# Sequence changes in a minibinder against a DUF1694 domain-containing protein

The target is a DUF1694 domain-containing protein from Bacillota; the sequence shown may be one domain of it.

Target sequence: MTDKGELEAARRFGNQSELAKTLQVESGGLVPQLKRRERAQLLGQLRERVLWGVTKQALDSKAVHPAFVQALDSGRCERLLVRSDVITLAMSYVLQATAHHIPYTFVQSPEFTGDVTVVLVSDCPIEESHDPIIN

Starting binder sequence: QRLYVKAFFLYREPGGDDYDPAYRVDFRTPEPDPIAAVRAAEAIREEVEKENPGVKVYLAADFYPN

Backbone model:
């Protein structure tokens, strides 16, 4: 799906990686942090910032889970994260976030683990938590 | 809706299991379809990792309403 010009650009970029090594790094998800395992399982997020996490299995349903919609209605959502390999499966969640004026980000990292593919991020730490995982 | 695609590149110096300081490369795409834009960024990420053993790439593609 990548056109030939983009592949050639990527190869040239890779061969110029010595120059790129002098660029400063700014990334919330790439720097080693406390609770690395927890963040890796939640698309980079601390559990206290996760309103809901949706597993890939849960995306087999075409309907957005009612608890997720209820959280969107709460007004406490900062953004939606979607793992880039499930873009098509997760579009119903993206459309719901868009309808609520919540930004979304497709993310991918070699550090990501586990089954959670969609994360609804809270704008503040959650004081009390239940199991945030929708299977 | 405006599309901003960011690609963060993690580079490891040869011989280590630990990541060296990551390098940031920002790029934008003229792709009007956000799915196509993200797939193009993923293809670039995969090619970079393929051509540069030991390099790991983090991808973040931000989309903002209105």
């Amino acid at each position: 799906m990548t056109d030939k010009g983009e592949l050639e650009a990527a190869r040239r970029f890779g061969n110029q990686s010595e120059l790129a090594k002098t660029l400063q790094v700014e990334s919330g998800g790439l720097v080693p942090q406390l609770k690395r395992r927890e963040r890796a399982q939640l698309l980079g997020q601390l559990r206290e910032r996760v309103l809901w996490g949706v597993t890939k299995q849960a995306l087999d349903s075409k309907a957005v889970h009612p608890a997720f919609v209820q959280a969107l209605d709460s007004g406490r959502c900062e953004r939606l994260l979607v793992r880039s390999d499930v873009i098509t499966l997760a579009m119903s969640y993206v459309l719901q976030a868009t309808a609520h004026h919540i930004p979304y980000t497709f993310v991918q990292s070699p550090e990501f683990t586990g089954d959670v593919t969609v994360v609804l991020v809270s704008d503040c730490p959650i004081e009390e938590s239940h199991d945030p995982i929708i299977n | 809706q405006r599309l901003y695609v960011k690609a963060f590149f993690l580079y490891r110096e040869p011989g280590g299991d630990d990541y060296d300081p990551a390098y940031r490369v920002d790029f934008r795409t003229p792709e009007p379809d956000p799915i196509a834009a993200v797939r193009a960024a993923e293809a670039i990420r995969e090619e970079v990792e393929k051509e540069n053993p030991g390099v790991k790439v983090y991808l973040a593609a931000d989309f903002y309403p209105n």

All structures and binding effects described here are computed predictions, not measurements.

## Third strand and helix, facing target residues 104 to 110

Following Tyr58Ser + Asp62Tyr + Phe63His, the modelled binder–target complex shows impaired binding relative to the starting design, which stays the baseline. All three replacements lie on the binder's third strand. Originally, Tyr58 packs against target Gln108 and Ser109, Asp62 hydrogen-bonds to target Thr105, and Phe63 pairs through its backbone with target Tyr104 while also packing against Tyr104 and Phe106. The mutant has no reliable predicted pose, so the fate of these contacts is unknown. Lost aromatic surface at 58 and 63 may contribute, but the three effects cannot be separated.

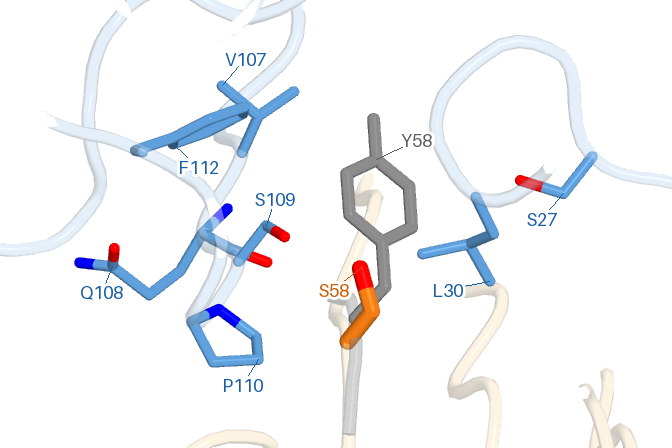
Close-up of Tyr58Ser, with the old side chain gray, the new one orange and target residues including Gln108, Ser109 and Pro110 blue; the variant is laid onto the earlier design's pose. Here and below, any dashes link polar atoms that lie close in one sampled model; the discussion ignores those that don't recur across predictions.

For the Arg45Lys variant, predicted affinity for the target rises relative to the baseline, and the mutant becomes the new baseline. Residue 45 is on the binder's helix. Arg45 makes only slight contact with target Gln108, whereas Lys45 packs against it. Elsewhere, binder Arg39 gains a hydrogen bond to the backbone of target Ser84, while Phe8 loses its packing against target Glu26 and Val38 its packing against Ile87. Lysine keeps the positive charge with a less bulky end group, which may fit better beside Gln108.

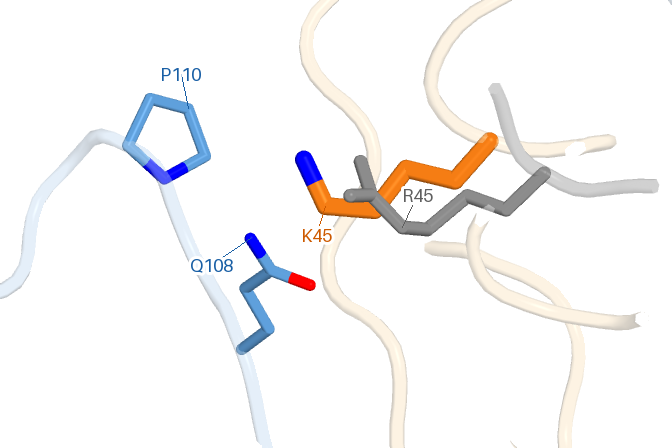
Close-up of Arg45Lys beside target Gln108 and Pro110.

## Second strand, helix and third strand

Arg24Trp + Glu42Ser is probably a worse binder than the baseline, by prediction, and is not carried forward. Arg24, on the binder's second strand, packs against target Glu26 and forms a salt bridge with it. Glu42, on the helix, hydrogen-bonds to target Ser84. No trustworthy pose is predicted for the mutant, so its replacement contacts cannot be read. Tryptophan has no charge with which to answer Glu26, a likely part of the loss, though the change at 42 may matter as much.

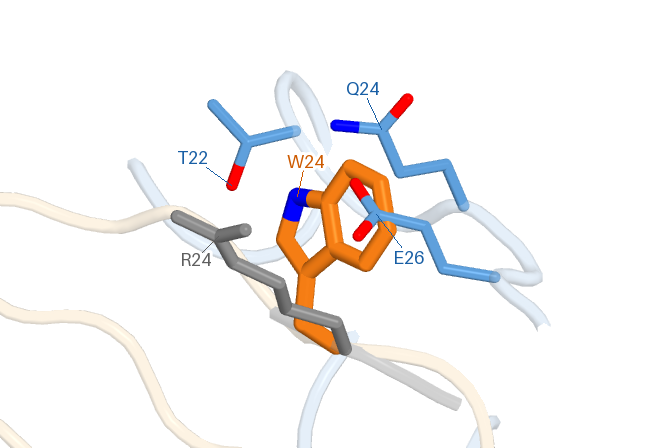
Close-up of Arg24Trp near target Thr22, Gln24 and Glu26, with the variant laid onto the earlier design's pose.

Predicted affinity after Val38Ile + Phe63Val stands below that of the baseline, which is kept. Val38, on the helix, packs against target Phe106. Phe63, on the third strand, packs against both Tyr104 and Phe106 of the target and pairs with Tyr104 through its backbone. The mutant again lacks a dependable pose. Valine is smaller than phenylalanine and not aromatic, so it may cover the two target rings poorly; the contribution of Ile38 is not isolated.

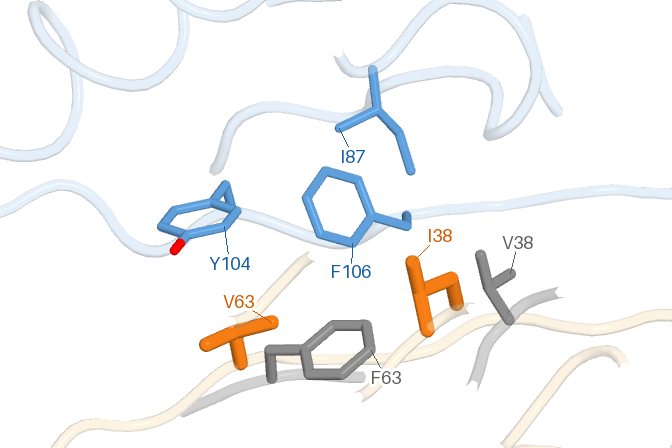
Close-up of Phe63Val and Val38Ile near target Ile87, Tyr104 and Phe106.

## Start of the helix and middle of the third strand

Following Pro34Ile, the modelled complex shows improved binding, and the mutant becomes the baseline. Residue 34 sits near the start of the binder's helix. Pro34 makes only marginal contact with target Tyr104 and Phe106; Ile34 packs against both. The pose shifts, and binder Val38 gains packing against target Ile87. Because this replacement is made alone, the predicted gain belongs to it. Isoleucine's larger hydrophobic side chain probably suits the two aromatic target residues.

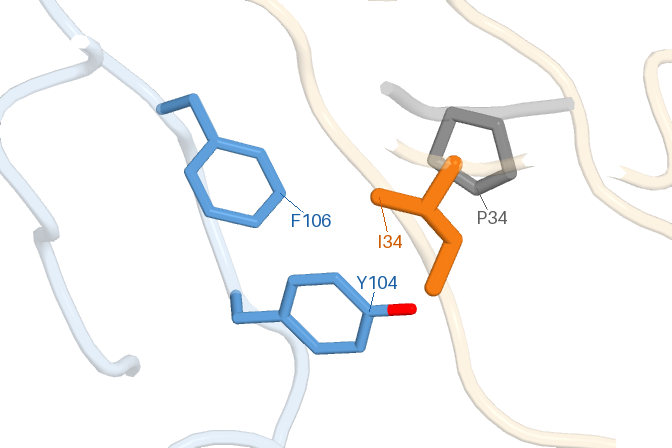
Close-up of Pro34Ile against target Tyr104 and Phe106.

For the Asp20Thr + Ala61Val variant, predicted affinity rises relative to the baseline, and both replacements are carried forward. Residue 20, on the second strand, has no steady target contact before or after. Residue 61, on the third strand, keeps its backbone-to-backbone hydrogen bond with target Phe106 whether it is alanine or valine. The pose shifts, but these contacts do not explain the gain, nor do they show which replacement matters.

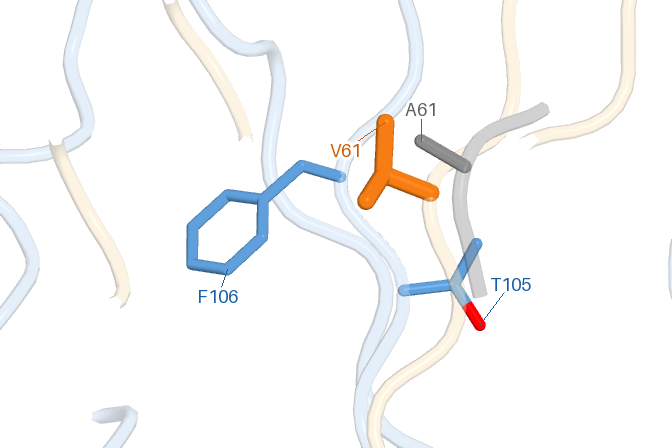
Close-up of Ala61Val beside target Thr105 and Phe106.

## Second-strand residue 23 and its partners

Tyr23Glu + Tyr58Leu + Asp62Asn is probably a neutral change, by prediction, and the baseline stays. Tyr23, on the second strand, packs against target Ala10 and Phe13; Glu23 makes only slight contact with Arg11. On the third strand, Tyr58 packs against target Val107, Ser109 and Phe112, whereas Leu58 keeps only Ser109. Asn62 retains the hydrogen bond to Thr105, adds one to Arg79 and packs against Thr105. The pose shifts. The polar gains at 62 may offset the lost packing elsewhere.

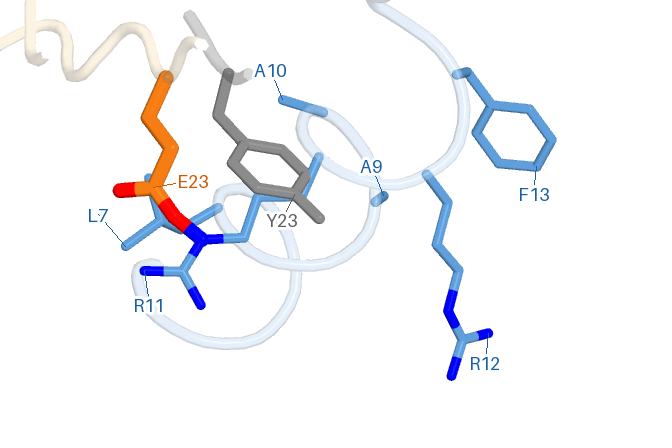
Close-up of Tyr23Glu near target Ala10, Arg11 and Phe13.

Predicted affinity after Tyr23Gln + Glu42Tyr stands far below that of the baseline, which is retained. Gln23 has only weak contacts around target Ala10, Phe13 and Leu19, where Tyr23 packs against Ala10 and Phe13. On the helix, Tyr42 packs against target Gln108 but loses Glu42's hydrogen bond to Ser84. Since a polar residue at 23 also appears in the neutral mutant with Glu23, the lost hydrogen bond at 42 may be the heavier cost, although the pair is not separated.

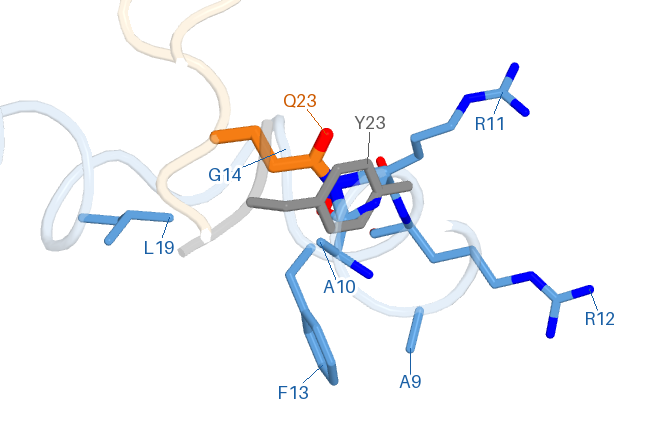
Close-up of Tyr23Gln near target Ala10, Phe13 and Leu19.

## Third-strand residues 58 and 62

Following Gly16Ala + Tyr58Leu + Asp62Ser, the modelled complex shows improved binding, and the mutant becomes the baseline. Residue 16, in a loop, has no steady target contact in either form. Tyr58 packs against target Val107, Ser109 and Phe112; Leu58 instead packs against Leu30 and Ser109. Ser62 keeps the hydrogen bond to Thr105 and also packs against it. As the pose shifts, binder Lys6 gains packing and a salt bridge with target Glu26, and Phe8 packs against Thr22. Leucine's hydrophobic match to Leu30 may help, but no replacement can claim the gain alone.

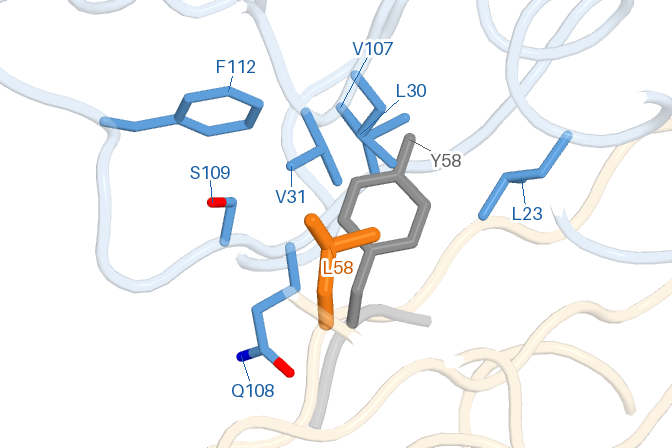
Close-up of Tyr58Leu near target Leu30, Val107, Ser109 and Phe112.

## Strands and helix beside the target's early helical residues

For the Tyr23Ile + Glu47Asp + Glu51Arg variant, predicted affinity stays level with the baseline, which is kept. Tyr23 packs against target Ala10, Arg11, Arg12 and Phe13; Ile23 packs against Leu7 and Ala10. On the helix, Glu47 and Glu51 each make slight contact with target Arg11. Asp47 makes none, while Arg51 packs against Asp3. Binder Val25 and Ile44 lose their packing against Leu7. The opposite charges of Arg51 and target Asp3 may offset some of these losses.

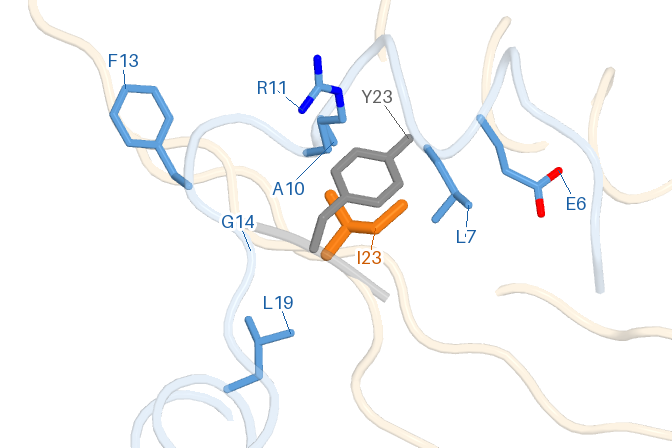
Close-up of Tyr23Ile near target Leu7, Ala10, Arg11 and Phe13.

Val25Met + Lys45Leu + Tyr64Ile is probably a much worse binder, by prediction, and the baseline stays. On the second strand, Val25 packs against target Leu7 and Ala10, but Met25 shifts to Glu6. On the helix, Lys45 packs against Gln108, while Leu45 has no steady contact. On the third strand, Tyr64 hydrogen-bonds to Glu26 and packs against Pro103; Ile64 only grazes Pro103. The pose shifts, and binder Phe8, Leu10 and Ile44 lose packing against Leu19, Leu23 and Leu7 respectively. Isoleucine's side chain cannot replace the hydrogen bond to Glu26, one probable cost among several.

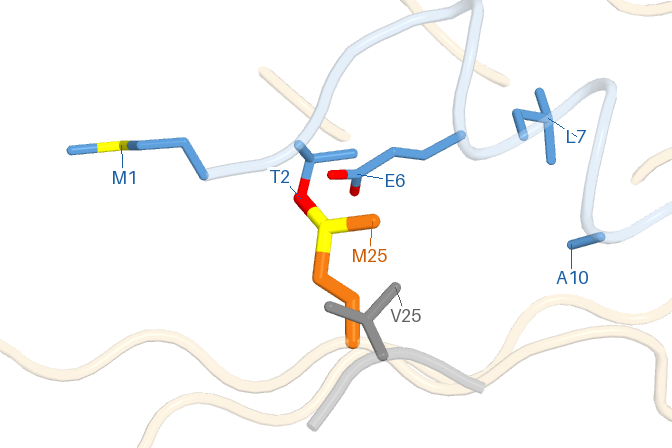
Close-up of Val25Met near target Glu6, Leu7 and Ala10.

Predicted affinity after Phe8Met stands level with that of the baseline, which is unchanged. Phe8, on the first strand, packs against target Leu19, Thr22 and Leu23; Met8 has no steady contact. Binder Pro21 also loses packing against Ala20, and Val25 and Ile44 lose theirs against Leu7. The contacts alone would suggest a loss, so they do not explain the level result. As a lone replacement, it suggests that phenylalanine at 8 is not essential.

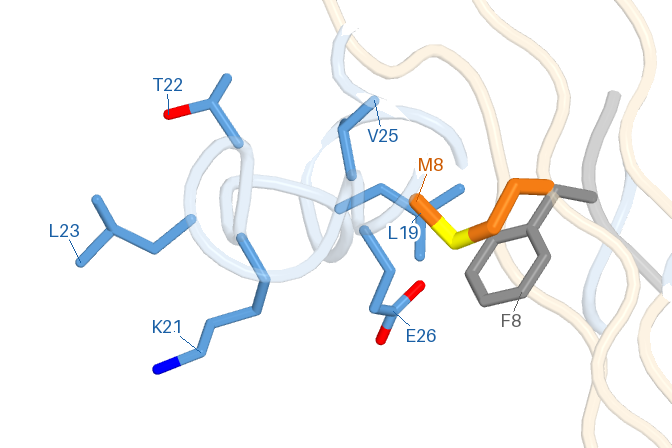
Close-up of Phe8Met near target Leu19, Thr22 and Leu23.

## Helix face, with the second and third strands

Following Ala22Asp + Ile34Met + Ala41Tyr, the modelled complex shows unchanged binding, and the baseline stays. Ala22, on the second strand, makes slight contact with target Phe13 and Leu19; Asp22 makes none. On the helix, Ile34 packs against Tyr104 and Phe106, while Met34 packs against Met91, Val94, Leu95 and Tyr104. Tyr41 hydrogen-bonds to Ser84 and Gln108 and packs against Ser84, Ile87 and Phe106, where Ala41 only grazes Leu7. The pose shifts: binder Ala37 and Leu59 gain packing against Tyr104 and Gln108, but Lys6 loses Glu26, and Pro21 loses Leu19 and Ala20. The new helix contacts may be cancelled by these losses.

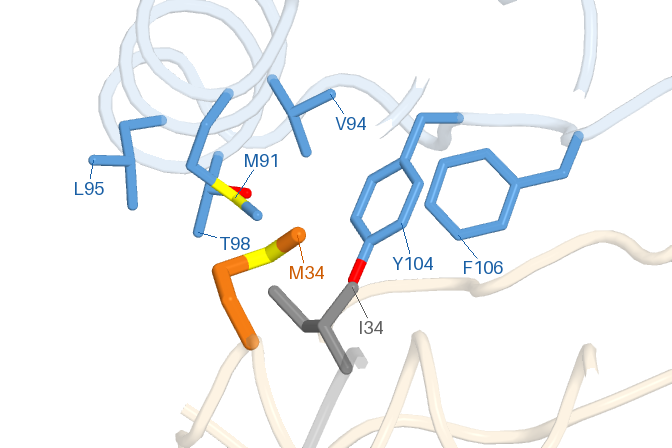
Close-up of Ile34Met near target Met91, Val94, Leu95 and Tyr104, with the old binder laid onto the new pose.

For the Tyr23Asp + Val38Ile variant, predicted affinity falls relative to the baseline, which is kept. Tyr23 packs against target Ala10, Arg11, Arg12 and Phe13; Asp23 makes only slight contact with Leu19. On the helix, Ile38 packs against Ile87 and Phe106 just as Val38 does. Binder Ile35 loses packing against Met91, and Glu42 loses its hydrogen bond to Ser84. That lost polar contact may contribute, but the two replacements are not separated.

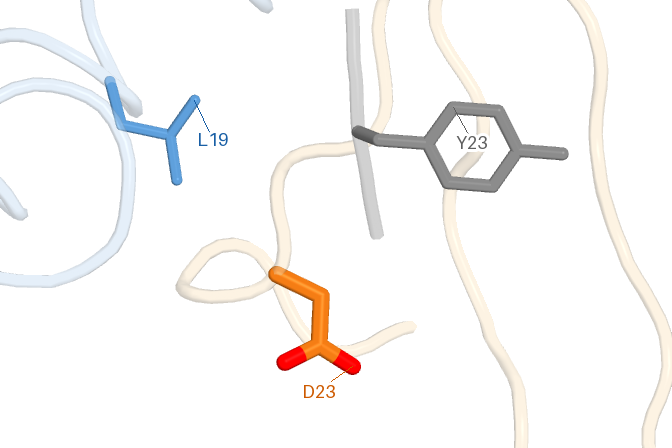
Close-up of Tyr23Asp near target Leu19, with the old binder laid onto the new pose.

Glu42Val + Glu51Ile + Phe63Leu is probably a much worse binder, by prediction, and is not carried forward. On the helix, Val42 loses the hydrogen bond to target Ser84 and merely grazes Gln108, while Ile51 loses Glu51's slight contact with Arg11. On the third strand, Leu63 keeps both the backbone pairing with Tyr104 and the packing against Tyr104 and Phe106. The pose shifts; binder Pro65 gains packing against Tyr104, but Lys6 loses its contacts with Glu26 and Val25 its packing against Leu7. Valine's nonpolar side chain cannot hydrogen-bond to Ser84, a likely part of the loss.

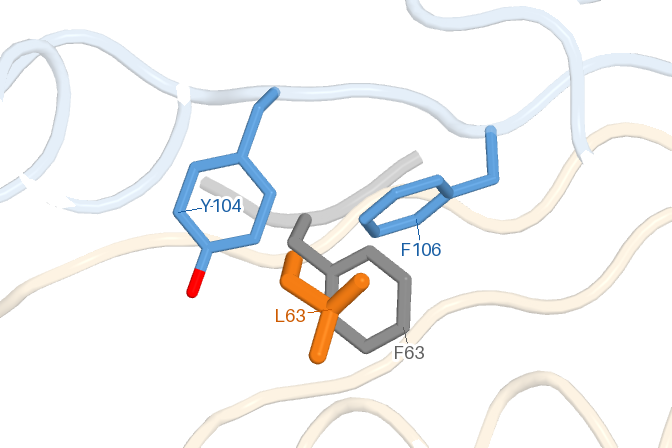
Close-up of Phe63Leu against target Tyr104 and Phe106.

## First strand, loop and second strand

Predicted affinity after Tyr11Ile + Asp18Glu stands above that of the baseline, and the mutant replaces it. Residue 11, on the first strand, has no steady target contact before or after. In the loop, Asp18 has none either, while Glu18 makes slight contact with target Gln33. The pose shifts, and binder Lys6 loses packing against Glu26. These contacts do not account for the gain.

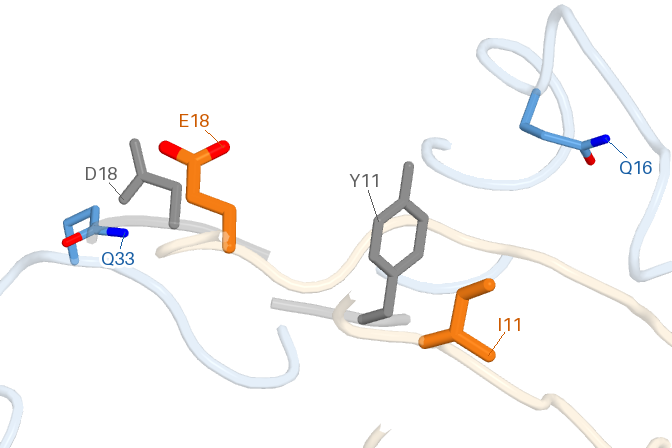
Close-up of Asp18Glu and Tyr11Ile near target Gln16 and Gln33.

Following Leu3Phe + Val25Leu + Asn66Gln, the modelled complex shows improved binding, and the mutant becomes the baseline. On the first strand, Leu3 makes slight contact with target Tyr104; Phe3 does so with Thr98 as well. On the second strand, Val25 has no steady contact in this baseline, whereas Leu25 packs against Ala10. Residue 66, in a loop, has none in either form. Leucine's larger hydrophobic side chain may help at 25, though the gain belongs to the set.

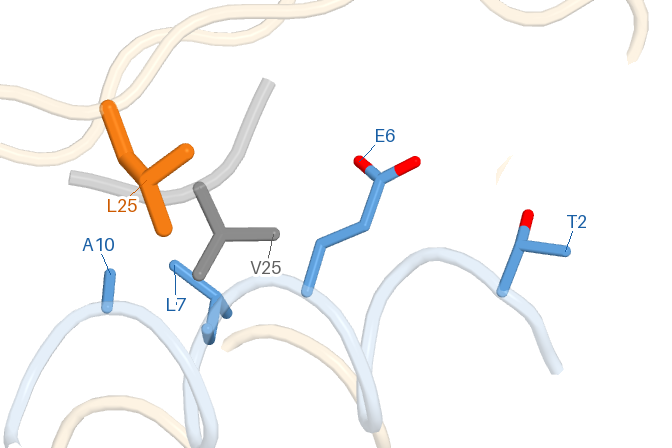
Close-up of Val25Leu near target Thr2, Glu6, Leu7 and Ala10.

This last mutant is the best design overall, predicted to bind far better than the starting one.

Final binder sequence: QRFYVKAFFLIREPGADEYTPAYRLDFRTPEPDIIAAVRAAEAIKEEVEKENPGVKVLLAVSFYPQ

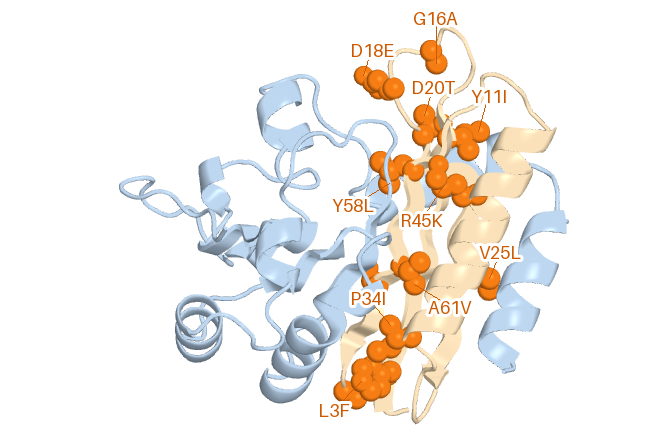
The whole final complex, with the target pale blue, the binder pale orange and the side chains that differ from the start shown as orange spheres.

## What this target wants from a binder

The predictions favor a hydrophobic helix face and a well-paired third strand. At binder positions 34, 35 and 38, aliphatic side chains suit target Ile87, Met91, Tyr104 and Phe106. Isoleucine at 34 has the clearest support, since it improves on proline alone. Valine at 38 is the safer choice, as isoleucine appears only in weaker mutants, always in company.

On the third strand, residues 59, 61 and 63 pair through their backbones with target Gln108, Phe106 and Tyr104. Phenylalanine at 63 is favored: histidine, valine and leucine all occur in weaker mutants, though never alone. Position 62 appears to want a small polar residue that reaches Thr105, with serine in an improved set and asparagine in a neutral one. Leucine is acceptable at 58.

Polar contacts matter around the helix. Lysine at 45 is supported by a lone replacement. Glutamate at 42 hydrogen-bonds to Ser84, and serine, tyrosine and valine there all accompany losses. Arginine at 39 also reaches Ser84, through its backbone.

Near target Leu7 and Ala10, leucine at 25 looks preferable to methionine, but each was tested only within a set. Position 23 is less clear: isoleucine and glutamate appear in neutral mutants, glutamine and aspartate in weaker ones. Position 8 tolerates methionine. The predictions therefore advise against giving up Glu42 or Phe63, and against changing Arg24 or Tyr64 without a substitute for their polar contacts with target Glu26.